The target is a HEAT repeat-containing protein from Amycolatopsis xylanica.

Target sequence: MSVGASNMIKLVHSLTDDDPAVREEACGGVTDWVSSFSRAEVRLLTTVMLTAATVETTASCRECQLHAVYELADTTFLDAEVVAPIRELDFESLGPSERDYVSYLWAELDVEGGNAGEQAD

Starting binder sequence: MKKKEEELEEVAKEAIEVLAELSEEEKEVQKDFLKDVLKLLIKANLSPAEARKKLAEIVKSLKEIFEEE

Co-folded model of the target and the binder:
């Protein structure tokens, strides 16, 4: 399934908008369409949204960006390389929901911290 | 000080090179897309190597999306 290039271009435009309200709404659009995206679409959105999260100054937007990526992970189209940018996040500055999303991505996709996870067992 | 301008110029040149392989109609549609992506990558203050890698992945994904249509 796919939503097509025109919709993807519009989504990315809104995800990178200067207005945080527009960026936050765009995250909702991603979660609404999560079952419709193709593999290439999921990976493009994840790269854009995680990069945005690393520089996001509005906490509600960052939470929405991470929540959307958390939802995209259920598609099984993501891997450790695509989600690697979560390493750039300051974990202690994240809210509780954001920490849950990041911890989930870390554990499920074995982002660089896989050795630490293995040692825990 | 001028390093950021040089880094931006390099990222933009790589984007243009990838776009040169697309049709003229696709280039026009993709100009706005690349502006949005470049704006984001500039804010992220990535090293030139990191910016190139991330831009290449995004453009590759977009090309695959166009091919799926």
């Amino acid at each position: 399934m796919s939503v097509g290039a025109s919709n993807m271009i519009k989504l990315v435009h809104s995800l990178t908008d200067d207005d945080p309200a527009v960026r936050e709404e765009a995250c909702g659009g991603v979660t609404d369409w999560v079952s419709s995206f193709s593999r290439a679409e999921v990976r493009l959105l994840t790269t854009v949204m995680l990069t945005a999260a690393t520089v996001e100054t509005t906490a509600s937007c960052r939470e929405c960006q991470l929540h959307a990526v958390y939802e995209l992970a259920d598609t099984t189209f993501l891997d450790a390389e695509v989600v690697a940018p979560i390493r750039e996040l300051d974990f202690e500055s994240l809210g509780p929901s954001e920490r849950d999303y990041v911890s989930y991505l870390w554990a499920e996709l074995d982002v660089e911290g896989g050795n630490a996870g293995e040692q825990a067992d | 000080m001028k390093k950021k301008e040089e880094e931006l110029e390099e990222v933009a040149k790589e984007a243009i090179e990838v776009l040169a392989e697309l049709s003229e109609e696709e280039k026009e549609v993709q100009k706005d897309f690349l502006k949005d992506v470049l704006k984001l990558l500039i804010k992220a203050n990535l090293s030139p190597a990191e910016a190139r890698k991330k831009l290449a992945e995004i453009v590759k994904s977009l090309k695959e999306i166009f091919e799926e249509e």

Every structure here, and the effect of every substitution, comes from computational prediction rather than measurement.

Does making D36E and K53R in the binder compromise binding? Yes, predicted binding is badly compromised. In the starting design, our reference, Asp36 lies against the target's His13 and hydrogen bonds to it, while Lys53 forms a salt bridge with the target's Glu81. Both substitutions keep the charge but alter its reach and geometry. The variant cannot be placed reliably on the target, so neither can be singled out, and both are dropped.

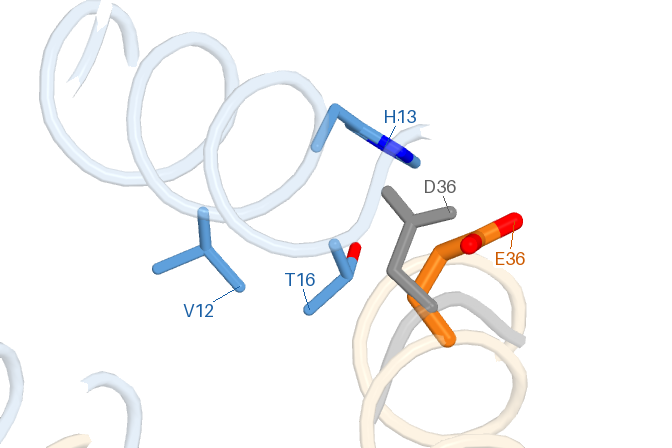
D36E beside target residues Val12, His13 and Thr16, with the old side chain in gray, the new one in orange and the target's residues in blue. Here and below, any dashes link polar atoms that lie close in one sampled model; the text goes by what most predictions agree on, which may be fewer bonds.

Does E26D tend to improve or spoil binding to the target? It is predicted to improve it, and this design becomes the reference. Position 26, in the binder's second helix, makes no lasting contact with the target as either glutamate or the shorter aspartate. Elsewhere, binder Lys53 loses its salt bridge to target Glu81, and binder Lys54 leaves target Thr51. The contacts do not explain the gain.

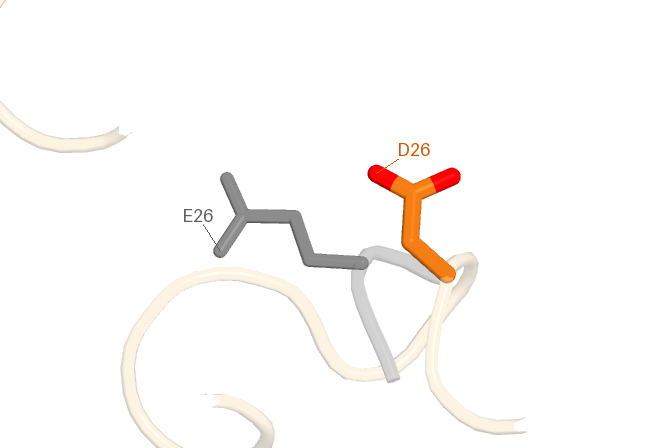
E26D, with the old binder laid onto the new pose and no target residue near enough to draw.

Is binding preserved in the L62T variant? No, it is expected to fall sharply, so leucine stays. Leu62, in the binder's third helix, only grazes the target's Ala5, Ile9 and Leu44. Threonine keeps just the brush with Leu44, although binder Phe66 now reaches target Ile9. A smaller, polar, beta-branched residue may suit both the helix and these nonpolar surroundings less well.

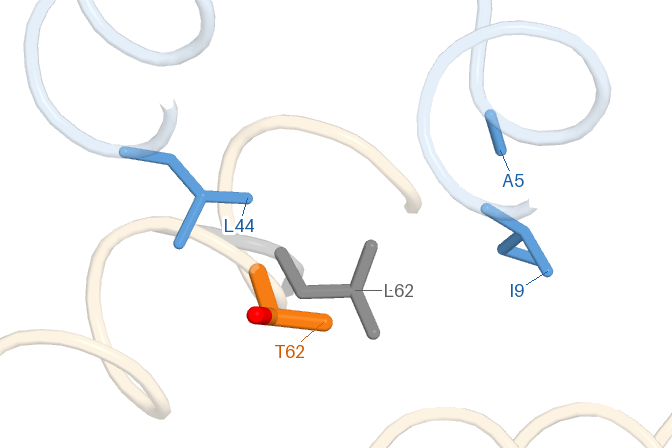
L62T with the target's Ala5, Ile9 and Leu44.

Do K54H and F66Y together compromise binding? They don't; they strengthen it in the prediction, and both join the reference. On the binder's third helix, His54 keeps the lysine's contact with target Thr47 and adds Pro85, while Tyr66 rests on target Ala5 as phenylalanine did. Binder Lys53 recovers its salt bridge, and binder Asp36 and Leu62 settle against target Thr16 and Ala5, respectively. The fit looks snugger, but either substitution could be responsible.

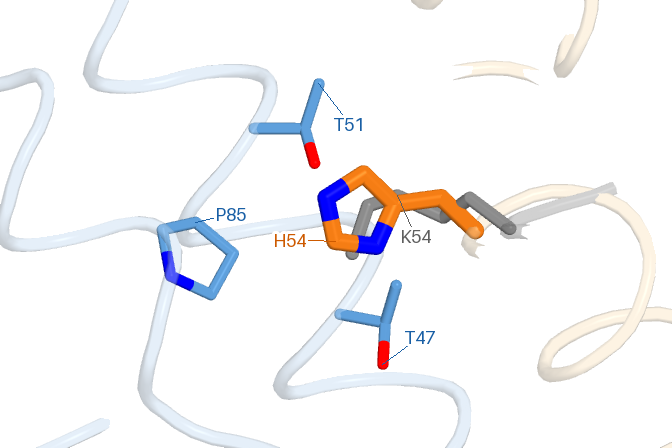
K54H with the target's Thr47, Thr51 and Pro85.

Would F33L with K39Q improve binding or spoil it? The pair is predicted to spoil it severely, and the reference stands. In the binder's second helix, Phe33 covers the target's Ile9, Val12 and Leu44, whereas leucine falls short of Leu44. Binder Lys39 lies against target Thr16, hydrogen bonds to its backbone and pairs with target Asp18; neutral glutamine holds none of these. Hydrophobic and polar contacts disappear together, and both losses may matter.

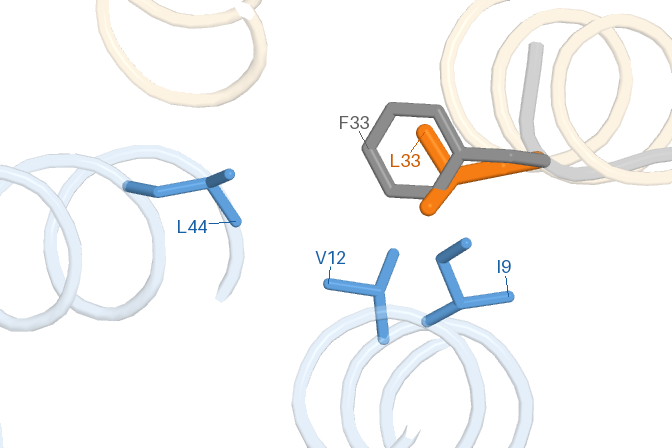
F33L with the target's Ile9, Val12 and Leu44.

Is binding preserved with H54N and I65F? No, modelled binding is greatly reduced, and neither is kept. In the reference, binder His54 touches target Thr47 and Pro85, while binder Ile65 nestles among the target's Gly4, Ala5, Met8, Ala40 and Glu41. A phenyl ring may be too bulky for that niche. That remains a guess, since the variant has no dependable bound arrangement and position 54 changes too.

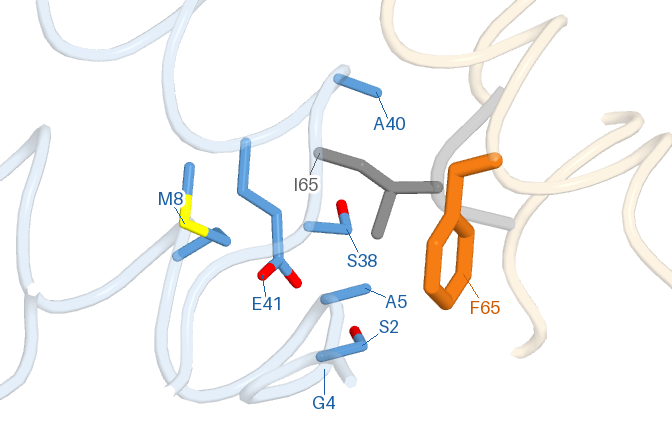
I65F among the target's Ser2, Gly4, Ala5, Met8, Ser38, Ala40 and Glu41.

Do D32S and H54K compromise binding? No, they are predicted to strengthen it, and this design is the new reference. Position 32, in the binder's second helix, has no stable target contact before or after. Restoring Lys54 keeps target Thr47 but gives up Pro85. Binder Glu69 gains a contact with target Gly4, while binder Asp36 and Lys43 ease away from target Thr16 and Val55.

Both substitutions make the binder's net charge more positive, which might suit this acidic target, though the contacts offer no clear explanation. Asp26 and Tyr66 carry forward alongside them.

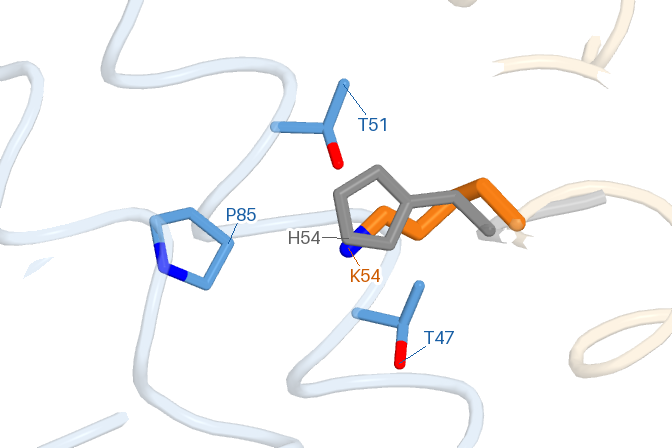
H54K with the target's Thr47, Thr51 and Pro85.

Does combining F33L with I65V tend to help or hurt? It hurts predicted binding a great deal, and both are set aside. Binder Leu33 again misses target Leu44, and Val65, a carbon smaller than isoleucine, loses the target's Gly4 and Met8. Binder Lys39 also lets go of target Thr16. Trimming both hydrophobic side chains probably leaves the interface underfilled.

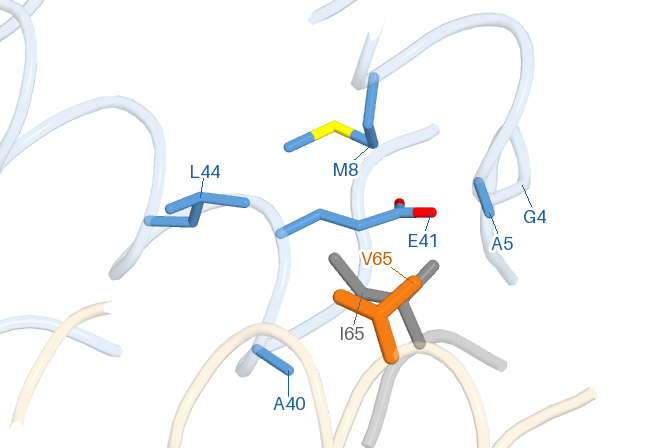
I65V among the target's Gly4, Ala5, Met8, Ala40, Glu41 and Leu44.

Does binding hold up in the variant carrying D36N and Y66F? No, it is predicted to weaken, so the reference stays. Binder Asn36 hydrogen bonds to target His13, including its backbone, and to Thr16, shifting its packing from His13 to Thr16. Phe66 keeps the tyrosine's contact with target Ala5.

New hydrogen bonds also form elsewhere, but binder Val29 and Phe33 lose target Ile9 and Leu44, respectively, and binder Lys39 loses its bond to the target backbone. Extra hydrogen bonds apparently need not make up for disturbed packing.

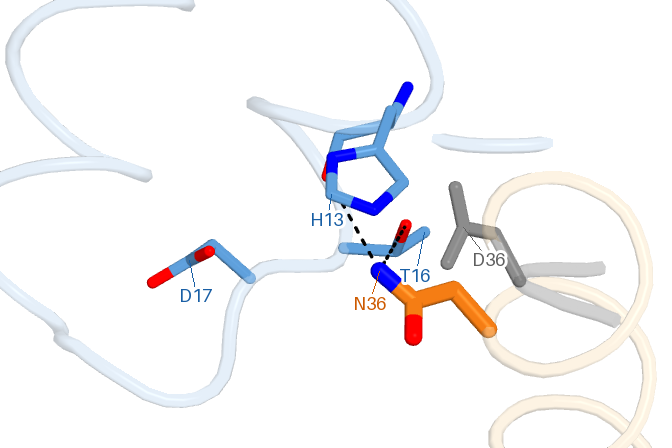
D36N with the target's His13, Thr16 and Asp17.

Is binding compromised by E57I and E64L? No, computed binding is about the same, and the reference is retained. On the binder's third helix, Ile57 replaces a negative charge near target Glu81 with a packing contact, and Leu64 sits on target Ala40, which glutamate only skimmed. However, binder Ile65 loses target Met8, and binder Glu68 loses its hydrogen bond to target Ser38. Gains and losses may cancel.

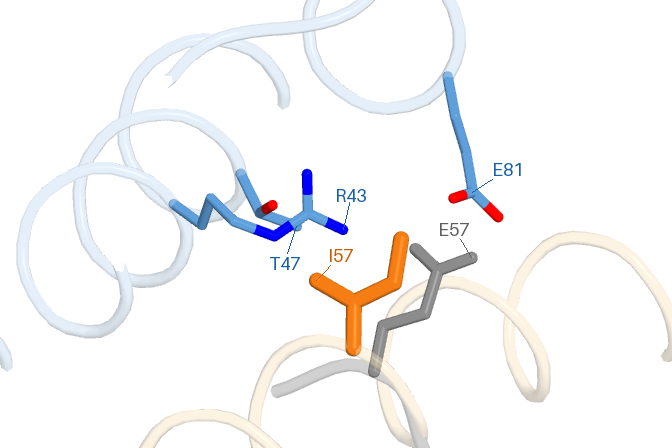
E57I with the target's Arg43, Thr47 and Glu81.

Are L41K and L46F likely to improve binding or spoil it? They spoil it badly in the prediction and are discarded. Leu41, in the binder's second helix, makes only glancing contact with target Thr51, as does Leu46, in the following loop, with target Glu88. No trustworthy complex emerges for the variant. These leucines may support the binder's own fold, where a new charge or a larger ring could be disruptive.

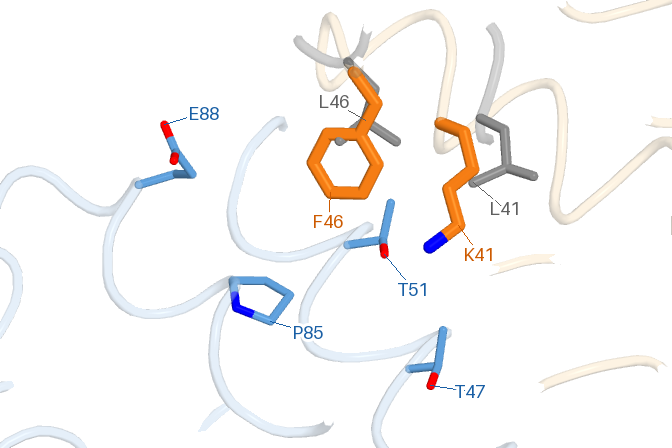
L41K and L46F with the target's Thr47, Thr51, Pro85 and Glu88.

Is binding preserved when F33L comes with L40M? No, predicted binding drops steeply, and the reference is unchanged. Binder Leu40 spans the target's Thr16, Val48, Thr51 and Ala52; the more flexible methionine loses Thr16. Binder Leu33 once more misses target Leu44, and binder Lys39 slips off Thr16. Every design with F33L so far has fared much worse, which suggests the ring matters, although that substitution has never come alone.

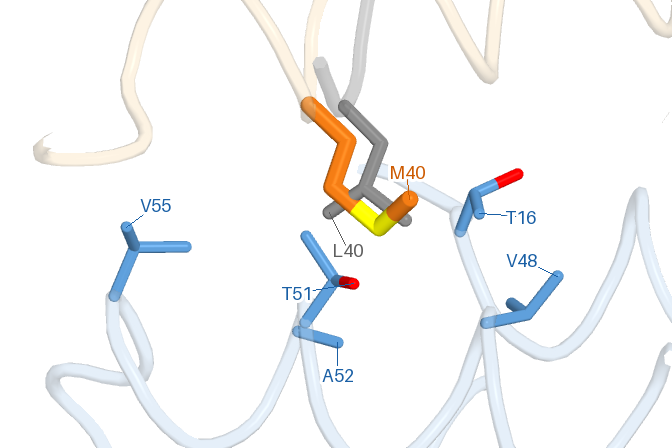
L40M with the target's Thr16, Val48, Thr51, Ala52 and Val55.

Does D36N paired with A49K compromise binding? Yes, binding is expected to weaken, and neither is adopted. Position 49, in the binder's third helix, has no persistent target contact either way. Binder Asn36 again shifts its packing from target His13 to Thr16, while binder Lys39 and Leu40 lose their hold on that threonine. Both asparagine designs lose the Lys39 hydrogen bond, hinting that Asn36 competes with its neighbor for Thr16.

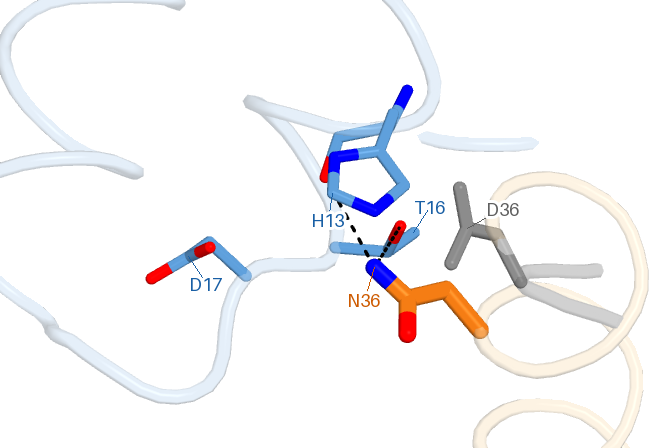
D36N beside target residues His13, Thr16 and Asp17.

Does L62T, made in the current reference, tend to improve or spoil binding? Again it is predicted to spoil it heavily, so Leu62 remains. The leucine now rests on target Ala5, whereas threonine merely brushes target Leu44. Binder Ser61 also loses Leu44, though binder Ile58 picks it up. With the same result alone in two backgrounds, this position seems more important than its modest contacts imply, perhaps because it steadies the third helix.

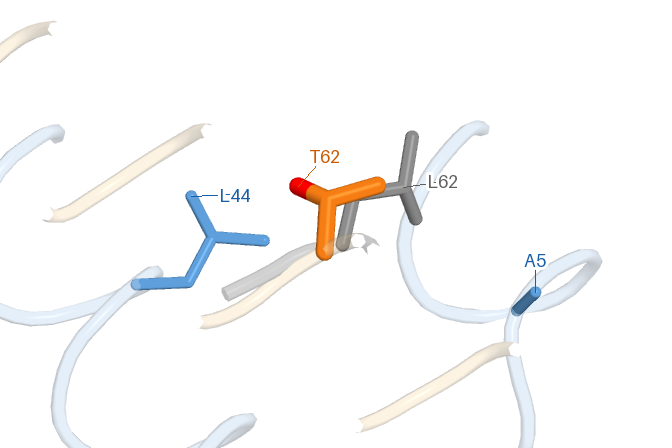
L62T with the target's Ala5 and Leu44.

Is binding maintained with L40S and I65R? No, it is computed to be far weaker, and the pair is dropped. Serine removes most of the side chain that binder Leu40 lays against target Thr16, Val48, Thr51 and Ala52. Arginine brings a long, charged group to the niche around target Ala5 and Met8. Either could plausibly undo a hydrophobic anchor, but the variant's placement is too uncertain to show new contacts.

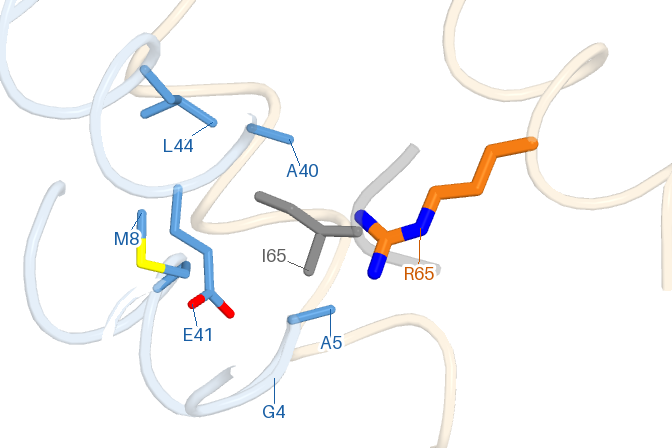
I65R, with the variant laid onto the earlier design's pose, among the target's Gly4, Ala5, Met8, Ala40, Glu41 and Leu44.

Does I16R compromise binding? No, predicted binding is intact, though with no clear gain the reference keeps isoleucine. Position 16 belongs to the binder's first helix, and neither side chain engages the target consistently. That probably explains why so drastic a change in chemistry is tolerated.

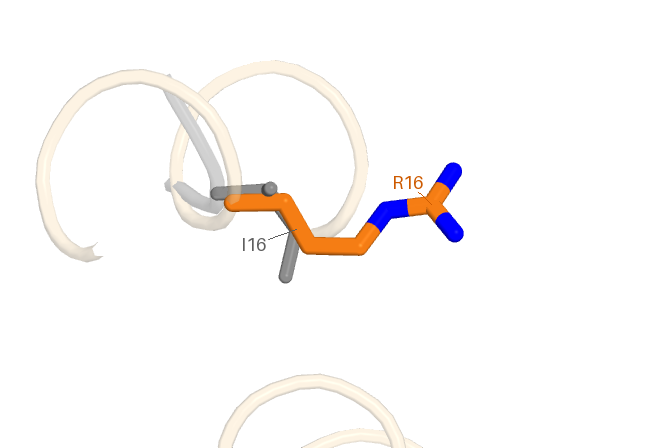
I16R, with no target residue near enough to draw.

Do D36E and L40V tend to improve or spoil binding? They tend to spoil it in the prediction, and neither carries forward. Binder Glu36 still touches target His13 but lacks the aspartate's hydrogen bond, while the shorter Val40 no longer reaches target Val48. One side chain may be too long for its polar partner and the other too short for its hydrophobic one.

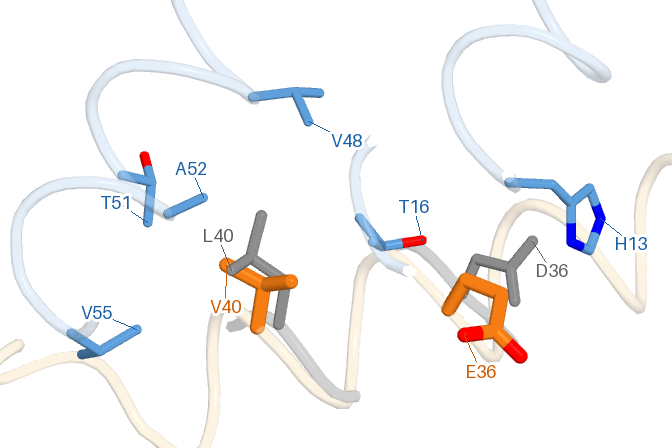
L40V and D36E with the target's His13, Thr16, Val48, Thr51, Ala52 and Val55.

Is binding preserved in the variant with L40I and I65L? No, modelled binding is much reduced, and the reference holds. Binder Ile40 misses target Val48, just as valine did, and binder Leu65 keeps target Met8, Ala40 and Glu41 but loses Gly4 and Ala5. Leucine and isoleucine are isomers, so the position of the branch appears to matter at one or both sites.

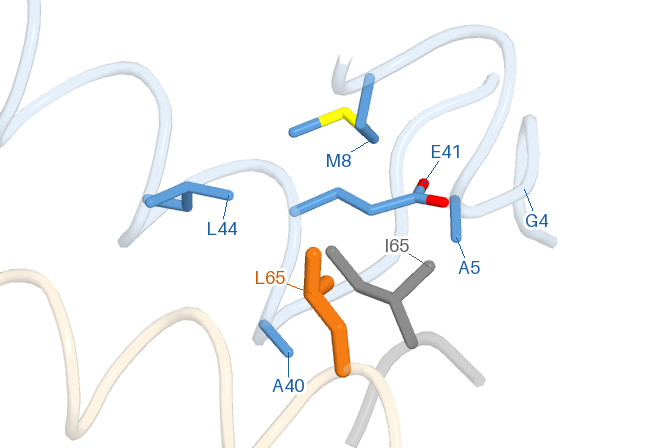
I65L among the target's Gly4, Ala5, Met8, Ala40, Glu41 and Leu44.

The best design overall carries E26D, D32S and F66Y, with position 54 back at its original lysine. It is predicted to bind far better than the starting design, with a confidently modelled interface.

Final binder sequence: MKKKEEELEEVAKEAIEVLAELSEEDKEVQKSFLKDVLKLLIKANLSPAEARKKLAEIVKSLKEIYEEE

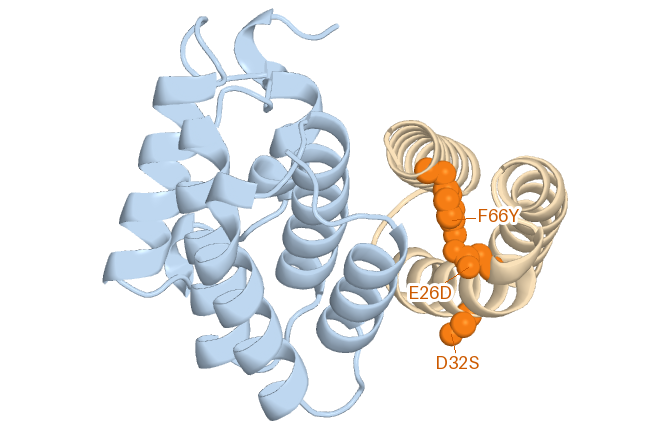
The whole final complex, with the target in pale blue, the binder in pale orange and the side chains that differ from the start as orange spheres.

For this target, the predictions favor closely fitted hydrophobic side chains on the binder's second and third helices. They prefer an aromatic Phe33 across target Ile9, Val12 and Leu44, a Leu40 that reaches both target Thr16 and Val48, and an Ile65 in the niche lined by target Gly4, Ala5, Met8, Ala40 and Glu41. Those preferences come from paired substitutions, while the case for Leu62 over threonine rests on that change alone.

Around this core, the favored polar contacts are a short, acidic Asp36 at target His13 and a positive Lys39 at the target's Thr16 backbone and Asp18. The best design also pairs binder Lys53 with target Glu81, though that bridge comes and goes among improved designs.

The predictions argue against shrinking, enlarging or rebranching the hydrophobic anchors, making them polar, swapping Asp36 for a near relative, or replacing binder Leu41 and Leu46 together. The predicted gains come instead with changes at the margins of the binder's interface: Asp26 and Ser32, which hold no lasting target contact, and Tyr66, which keeps an aromatic ring on target Ala5.